# Fitting a nanobody to a bacterial peptidase A2 domain-containing protein

A surface that mixes oily and charged side chains poses two problems at once. A binder must shield the nonpolar groups from water, yet avoid burying a charge without a partner. The surface here belonged to a peptidase A2 domain-containing protein from Alphaproteobacteria, and the binder was a 116-residue nanobody.

Target sequence: MRALTVLFAIVLSGCASQVLNSYVGKPVTEAMLDYGAPSNVIDLEDGRRAYQWTIHDTGTVAVPTTSTATVYGAGGTATAFGQSTSYVPYSETCVYTLTASQQGKAWIVDGFRKPRLACE

Starting nanobody: QVQLQESGGGLVQAGGSLRLSCVASGRISDDYIMVWFRQAPGKERKFVAAIHRSRIKYAESVKGRFTISRDNAKNTVHLQMNSLKPEDTAVYYCHSVNSITLDAYWGKGTQVTVSS

Predicted starting complex, target first:
Amino acid sequence: MRALTVLFAIVLSGCASQVLNSYVGKPVTEAMLDYGAPSNVIDLEDGRRAYQWTIHDTGTVAVPTTSTATVYGAGGTATAFGQSTSYVPYSETCVYTLTASQQGKAWIVDGFRKPRLACE
Amino acid sequence: QVQLQESGGGLVQAGGSLRLSCVASGRISDDYIMVWFRQAPGKERKFVAAIHRSRIKYAESVKGRFTISRDNAKNTVHLQMNSLKPEDTAVYYCHSVNSITLDAYWGKGTQVTVSS
């Protein structure tokens, strides 16, 4: 009875997973209040629904680049080092999913899919 | 089909106030969730505030400064923006979602610029 309280998953799931989990037990309209219309709604074979929001995260990432060159001279060879920065476009598509069951006229969130780690 | 039109944007100094309005061309019933979003240059659209029936939500960055309200008789949603900051500079969009049919509509946006 006492040993169970030791580890409360100190590692909370990523920030997005915590937010998704916070909707469990609430009407899915709570998420629509926060995020607007879902991008997709899928009727599941077990009578539940999946509500999805798609977010495009774009930007650039600075990538340091190290180069070497061999320098030739009267005394022999030497190695030269150079460094520069490249800016690489970064595009990420993140899908956030809540599952819900119907209770009367309302759809109540009963779960979520853990998003990809890059989308946390 | 619902068409949404925002108004009330403009240029204002930091600490000032603006009142945005969103007028719908069709009747907005209590089943519609009305949302304000904003988009700063080069950024994704971000949630600001929403109202559905008696439920109201605000983004943490605007709580205590912004107030959303709804006038169903006039098919209008307002966003009162007080204590404006330069980081509030954005195009503000009105968005509606029918909570039953999931039909959704966007307005064309209104520019808000807050100068130092």

Numbering runs sequentially along each chain, without an antibody scheme, and CDR1 to CDR3 are the nanobody's binding loops. All structures and binding effects were computed, and none was tested experimentally.

Each variant was built from the working design, the best so far, and compared with it. The starting nanobody filled that role first, although it had no reliable modelled placement on the target.

## A to M at position 50, L to M at position 102

The first variant put flexible methionines in CDR2 and CDR3, where neither original residue had known contacts. I'd call the pair a loser for predicted binding. The variant also lacked a reliable placement, so no contacts could explain the decline, and it was dropped.

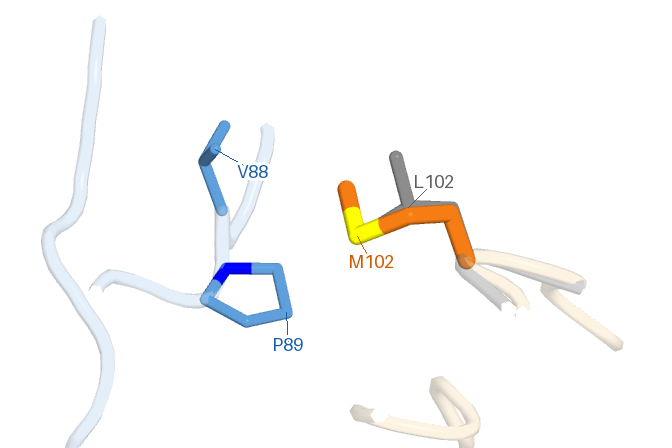
L to M at position 102 near target V88 and P89, with the old binder laid onto the new pose (old side chain gray, new orange, target blue). Each close-up shows one of several predicted models, with close polar atoms joined by dashes; the text counts only contacts that most of the models share.

## I to L at position 51, R to Y at position 55, L to M at position 102

Two CDR2 changes, one trading a positive charge for an aromatic ring, accompanied the CDR3 methionine. The old residues had no established partners. Against the target, this variant was predicted to perform worse than the working design. Its position remained uncertain, leaving the cause open, and it was set aside.

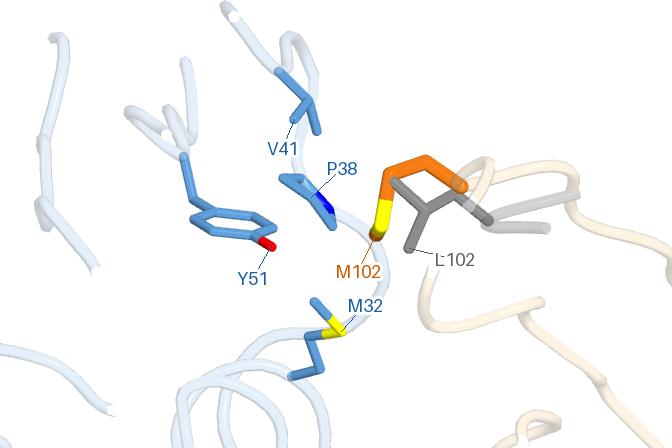
L to M at position 102, with target M32, P38, V41 and Y51.

## H to F at position 52, R to E at position 53, L to A at position 102

This variant added a nonpolar ring and reversed a charge in CDR2, and shortened a CDR3 side chain, all at positions without known contacts. In the models, the combination appeared to have little effect on binding.

It did yield a defined pose. Binder F52 lay against target T29 and L33, binder A102 met target P38, and binder E53 had no steady partner. These contacts brought no clear advantage, and the starting design stayed.

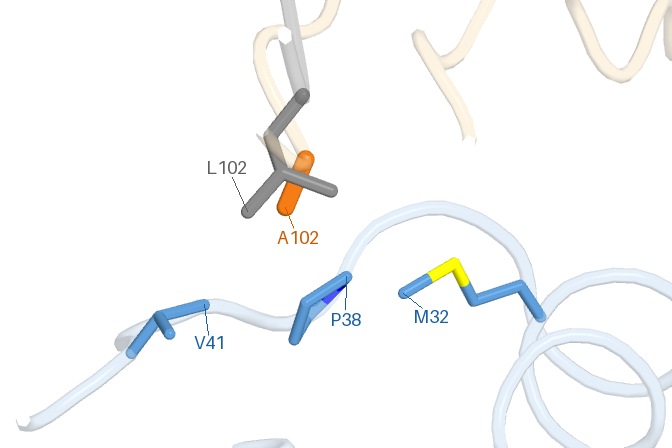
L to A at position 102, with target M32, P38 and V41.

## I to F at position 51, H to S at position 95

A CDR2 side chain grew and a CDR3 side chain shrank, again with no prior contacts to consult. Together they made predicted binding weaker. No trustworthy pose emerged to show why, and neither was kept.

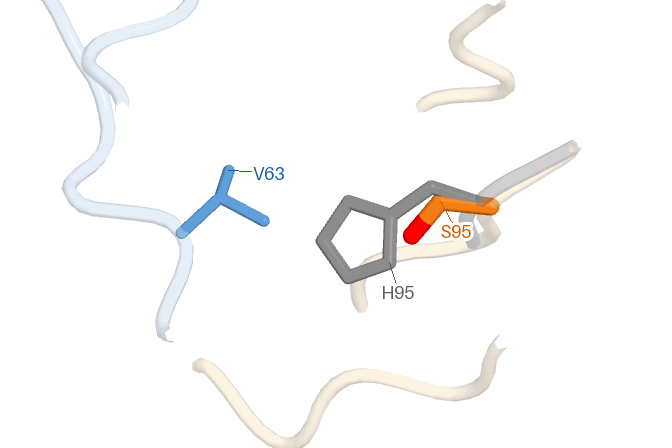
H to S at position 95 near target V63, with the old binder laid onto the new pose.

## V to L at position 35, R to K at position 55, L to A at position 102

These changes lengthened a nonpolar CDR1 residue, swapped one cation for another in CDR2, and trimmed CDR3. The old residues' partners were unknown. The predicted affinity exceeded that of the working design, and all three changes were carried forward.

The nanobody now settled on the target's helical stretch around L33 and the following loop. Binder L35 rested on target G36, where the absence of a side chain allows close approach. Binder K55 formed a salt bridge with target E30 and touched target L33, a good use of lysine's charged tip and hydrocarbon stem. Binder A102 again met target P38. No single change could be credited.

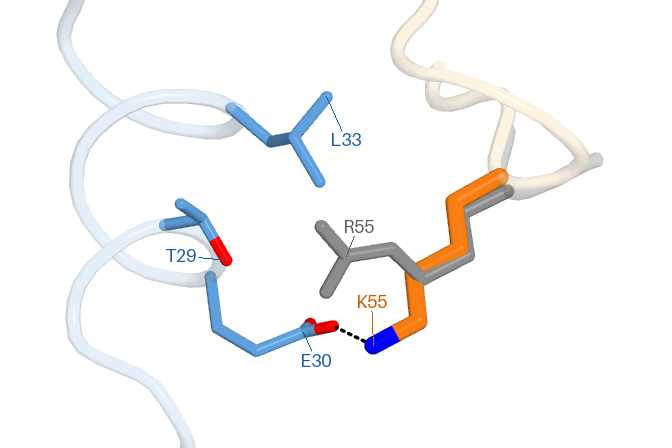
R to K at position 55, with target T29, E30 and L33.

## A to L at position 50, H to N at position 52, V to W at position 97

In the working design, A50 touched target L33, H52 touched target T29 and L33, and V97 lay on target G36 and A37. This variant was predicted to be by far the weaker binder, and was discarded. It lost its defined pose. Leucine and tryptophan may have crowded close contacts, though the loss of the histidine ring could also have mattered.

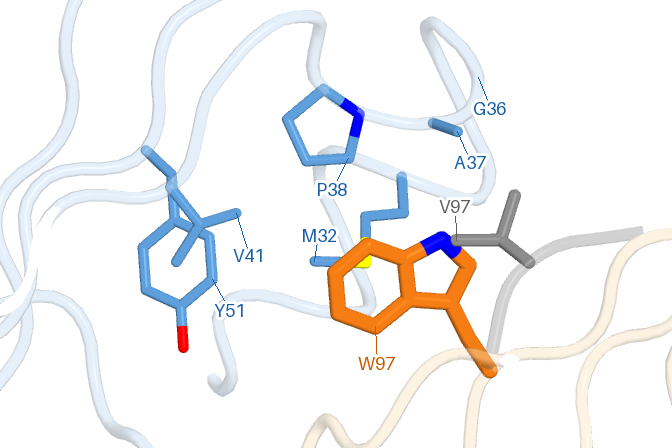
V to W at position 97, with target residues including M32, G36, A37 and P38.

## I to E at position 33, I to V at position 51, S to D at position 99

Binder I33, in CDR1, covered target T29, M32 and L33. Binder I51 only grazed target L33, as binder S99 did target T29 and M32. I'd call this trio a heavy loser for predicted binding. No dependable pose survived, and it was dropped. Two new carboxylates beside a largely nonpolar patch, near the target's acidic E30 and D34, were plausibly costly to bury.

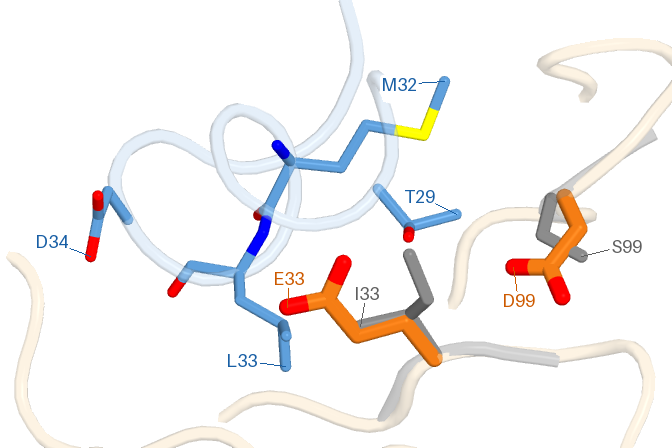
I to E at position 33 and S to D at position 99, laid onto the earlier pose near target T29, M32, L33 and D34.

## I to V at position 33, L to I at position 35, V to P at position 97

All three changes stayed nonpolar. Binder I33 had contacted target T29, M32 and L33, binder L35 target G36, and binder V97 target G36 and A37. The variant performed far worse than the working design in the prediction, and was rejected.

Its placement became unreliable. Proline removes a backbone hydrogen-bond donor and could have distorted CDR3, while isoleucine branches closer to the backbone than leucine does. The effects could not be separated.

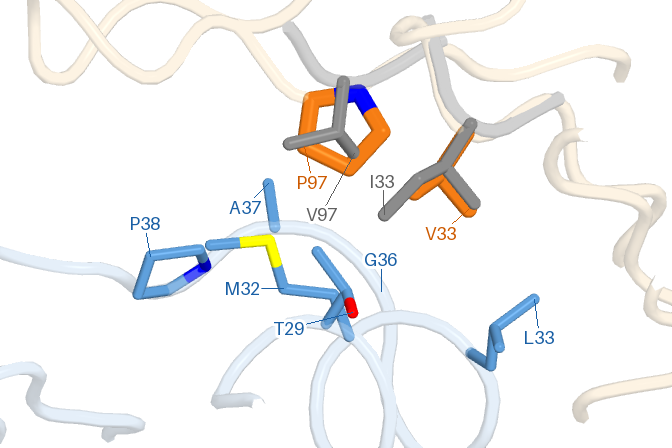
I to V at position 33 and V to P at position 97, laid onto the earlier pose near target T29, M32, L33, G36, A37 and P38.

## A to M at position 50

This time methionine alone replaced the methyl group touching target L33. It appeared to impair modelled binding severely. The pose was no longer defined, suggesting too little room for a long side chain, and alanine stayed.

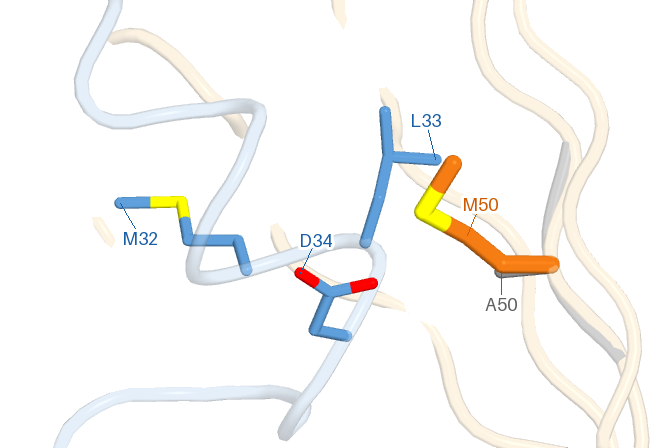
A to M at position 50, laid onto the earlier pose near target M32, L33 and D34.

## L to N at position 35

A polar amide of similar shape replaced the leucine resting on target G36. This made predicted binding much weaker. With no secure pose, the reason was only an inference: asparagine probably gave up hydrogen bonds to water without finding new partners. Leucine was retained.

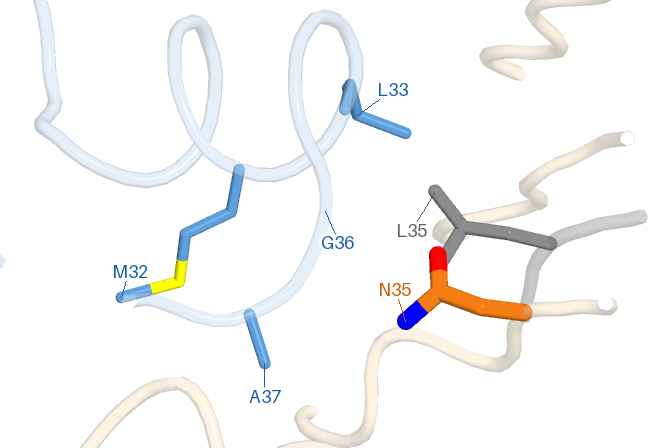
L to N at position 35, with target M32, L33, G36 and A37.

## A to I at position 50

The alanine against target L33 became a larger, branched hydrocarbon. The computed affinity trailed that of the working design by a wide margin, and the change was dropped. The pose again became uncertain. Since flexible methionine and branched isoleucine fared alike, size was the likely obstacle.

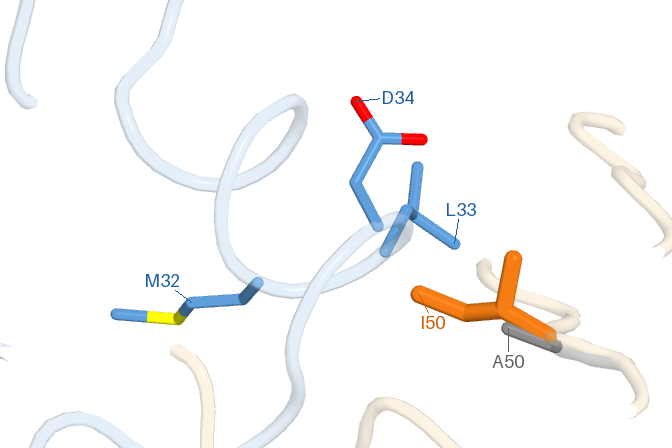
A to I at position 50, laid onto the earlier pose near target M32, L33 and D34.

## L to R at position 35, A to G at position 50

Binder L35, on target G36, became long and charged, while binder A50, on target L33, lost its side chain. This variant was predicted to be a much weaker binder, and was not kept. It had no reliable placement. Burying arginine, losing the methyl contact or loosening the backbone could each have contributed.

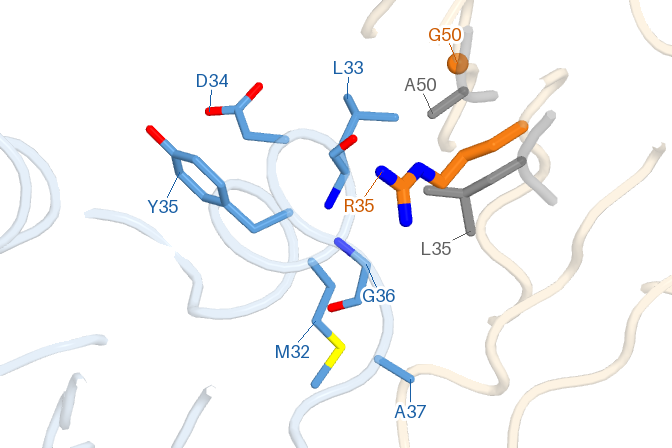
L to R at position 35 and A to G at position 50, with target residues M32 through A37.

## K to R at position 57

In CDR2, K57 formed salt bridges with target E30 and D34 and pressed against target L33 and D34. I'd call arginine a winner for predicted binding, and it entered the working design.

Binder R57 kept both salt bridges and the contact with target L33. With no new partners, the contacts alone did not explain the gain. Arginine's broad guanidinium group may have better spanned two carboxylates one helical turn apart.

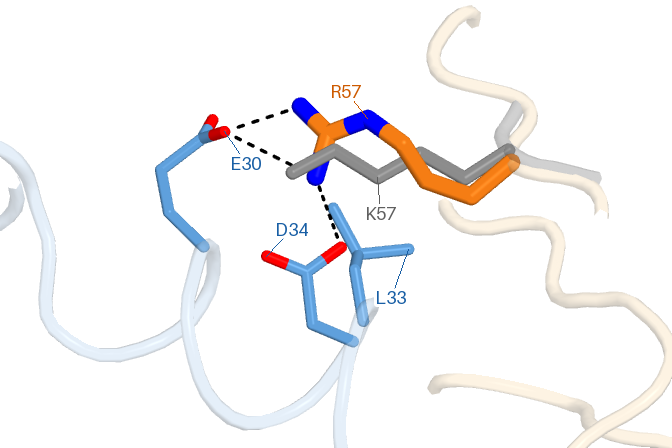
K to R at position 57, with target E30, L33 and D34.

## I to V at position 33, H to K at position 52, R to G at position 57

Binder I33 covered target T29, M32 and L33, binder H52 touched target L33, and binder R57 bridged target E30 and D34. Against the target, the variant was predicted to perform far worse than the working design, and was discarded. No clear pose remained. Glycine cannot form either salt bridge, making it a likely culprit, although it was never tested alone.

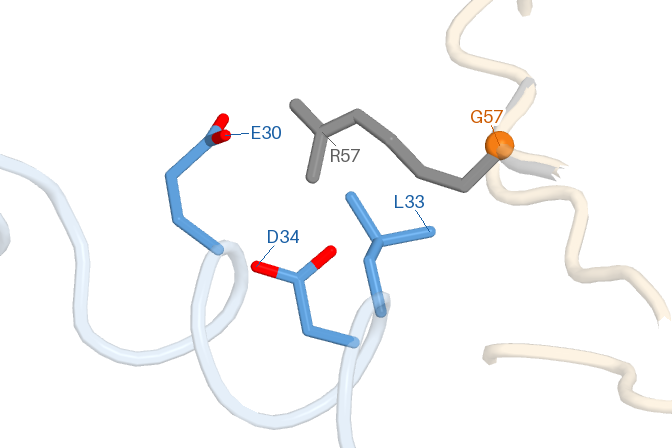
R to G at position 57, laid onto the earlier pose near target E30, L33 and D34.

## V to F at position 97

An aromatic ring replaced the CDR3 valine lying on target G36 and A37. It appeared to impair predicted binding greatly, so valine stayed. The loss of a dependable pose echoed the tryptophan variant, suggesting that this stretch of target backbone left little space for a ring.

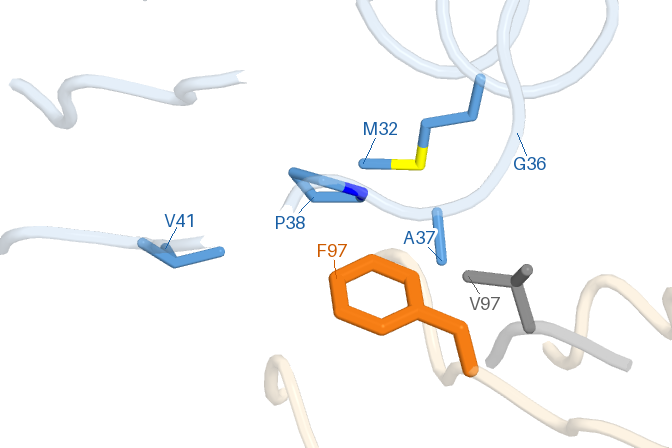
V to F at position 97, with target M32, G36, A37, P38 and V41.

## I to V at position 33, R to E at position 53

Binder I33 sat on target T29, M32 and L33, whereas binder R53 had no consistent partner. Shortening the first and reversing the charge of the second made predicted binding stronger, and both changes were kept.

Binder V33 held the same three contacts, and E53 still had no steady one. Elsewhere, binder D31 gained a salt bridge with target K105, binder K55 packed against target E30, and binder V97 reached target M32. The smaller valine may have let the surfaces settle differently, but neither change was isolated. Its success here suggested that its companions caused the earlier losses in variants containing V33.

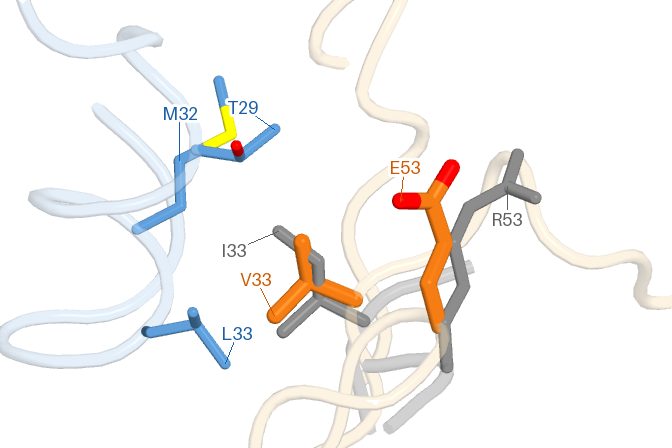
I to V at position 33 and R to E at position 53, with target T29, M32 and L33.

## The resulting design and the target's preferences

That last variant was the best overall, carrying V33, L35, E53, K55, R57 and A102. It was predicted to bind far better than the starting nanobody, with moderate confidence in the modelled interface.

Final nanobody: QVQLQESGGGLVQAGGSLRLSCVASGRISDDYVMLWFRQAPGKERKFVAAIHESKIRYAESVKGRFTISRDNAKNTVHLQMNSLKPEDTAVYYCHSVNSITADAYWGKGTQVTVSS

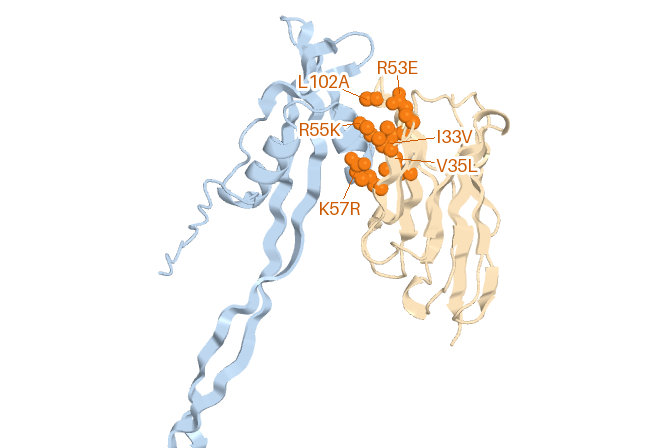
The final complex, with the target pale blue, the binder pale orange and side chains that differ from the start as orange spheres.

The predictions favored a closely fitting, mostly nonpolar center. Binder V33, A50 and H52 gathered around target L33, with V33 also covering target T29 and M32. Binder L35 lay on target G36, and binder V97 on target M32 and A37.

Around that center they favored complementary charges: binder K55 for target E30, binder R57 (preferred to lysine) for target E30 and D34, and binder D31 for target K105. In CDR3, H95 hydrogen-bonded to the backbone of target A37, while I100 made a backbone hydrogen bond to target R49 and leaned on target K105. Binder D31 and I100 were never varied, so their importance remained untested.

The clearest things to avoid, by these predictions, were extra bulk at binder position 50, an aromatic ring at 97 and a polar replacement for leucine at 35. Acids at 33 and 99 and removal of the cation at 57 also looked unfavorable, though only in combination with other changes.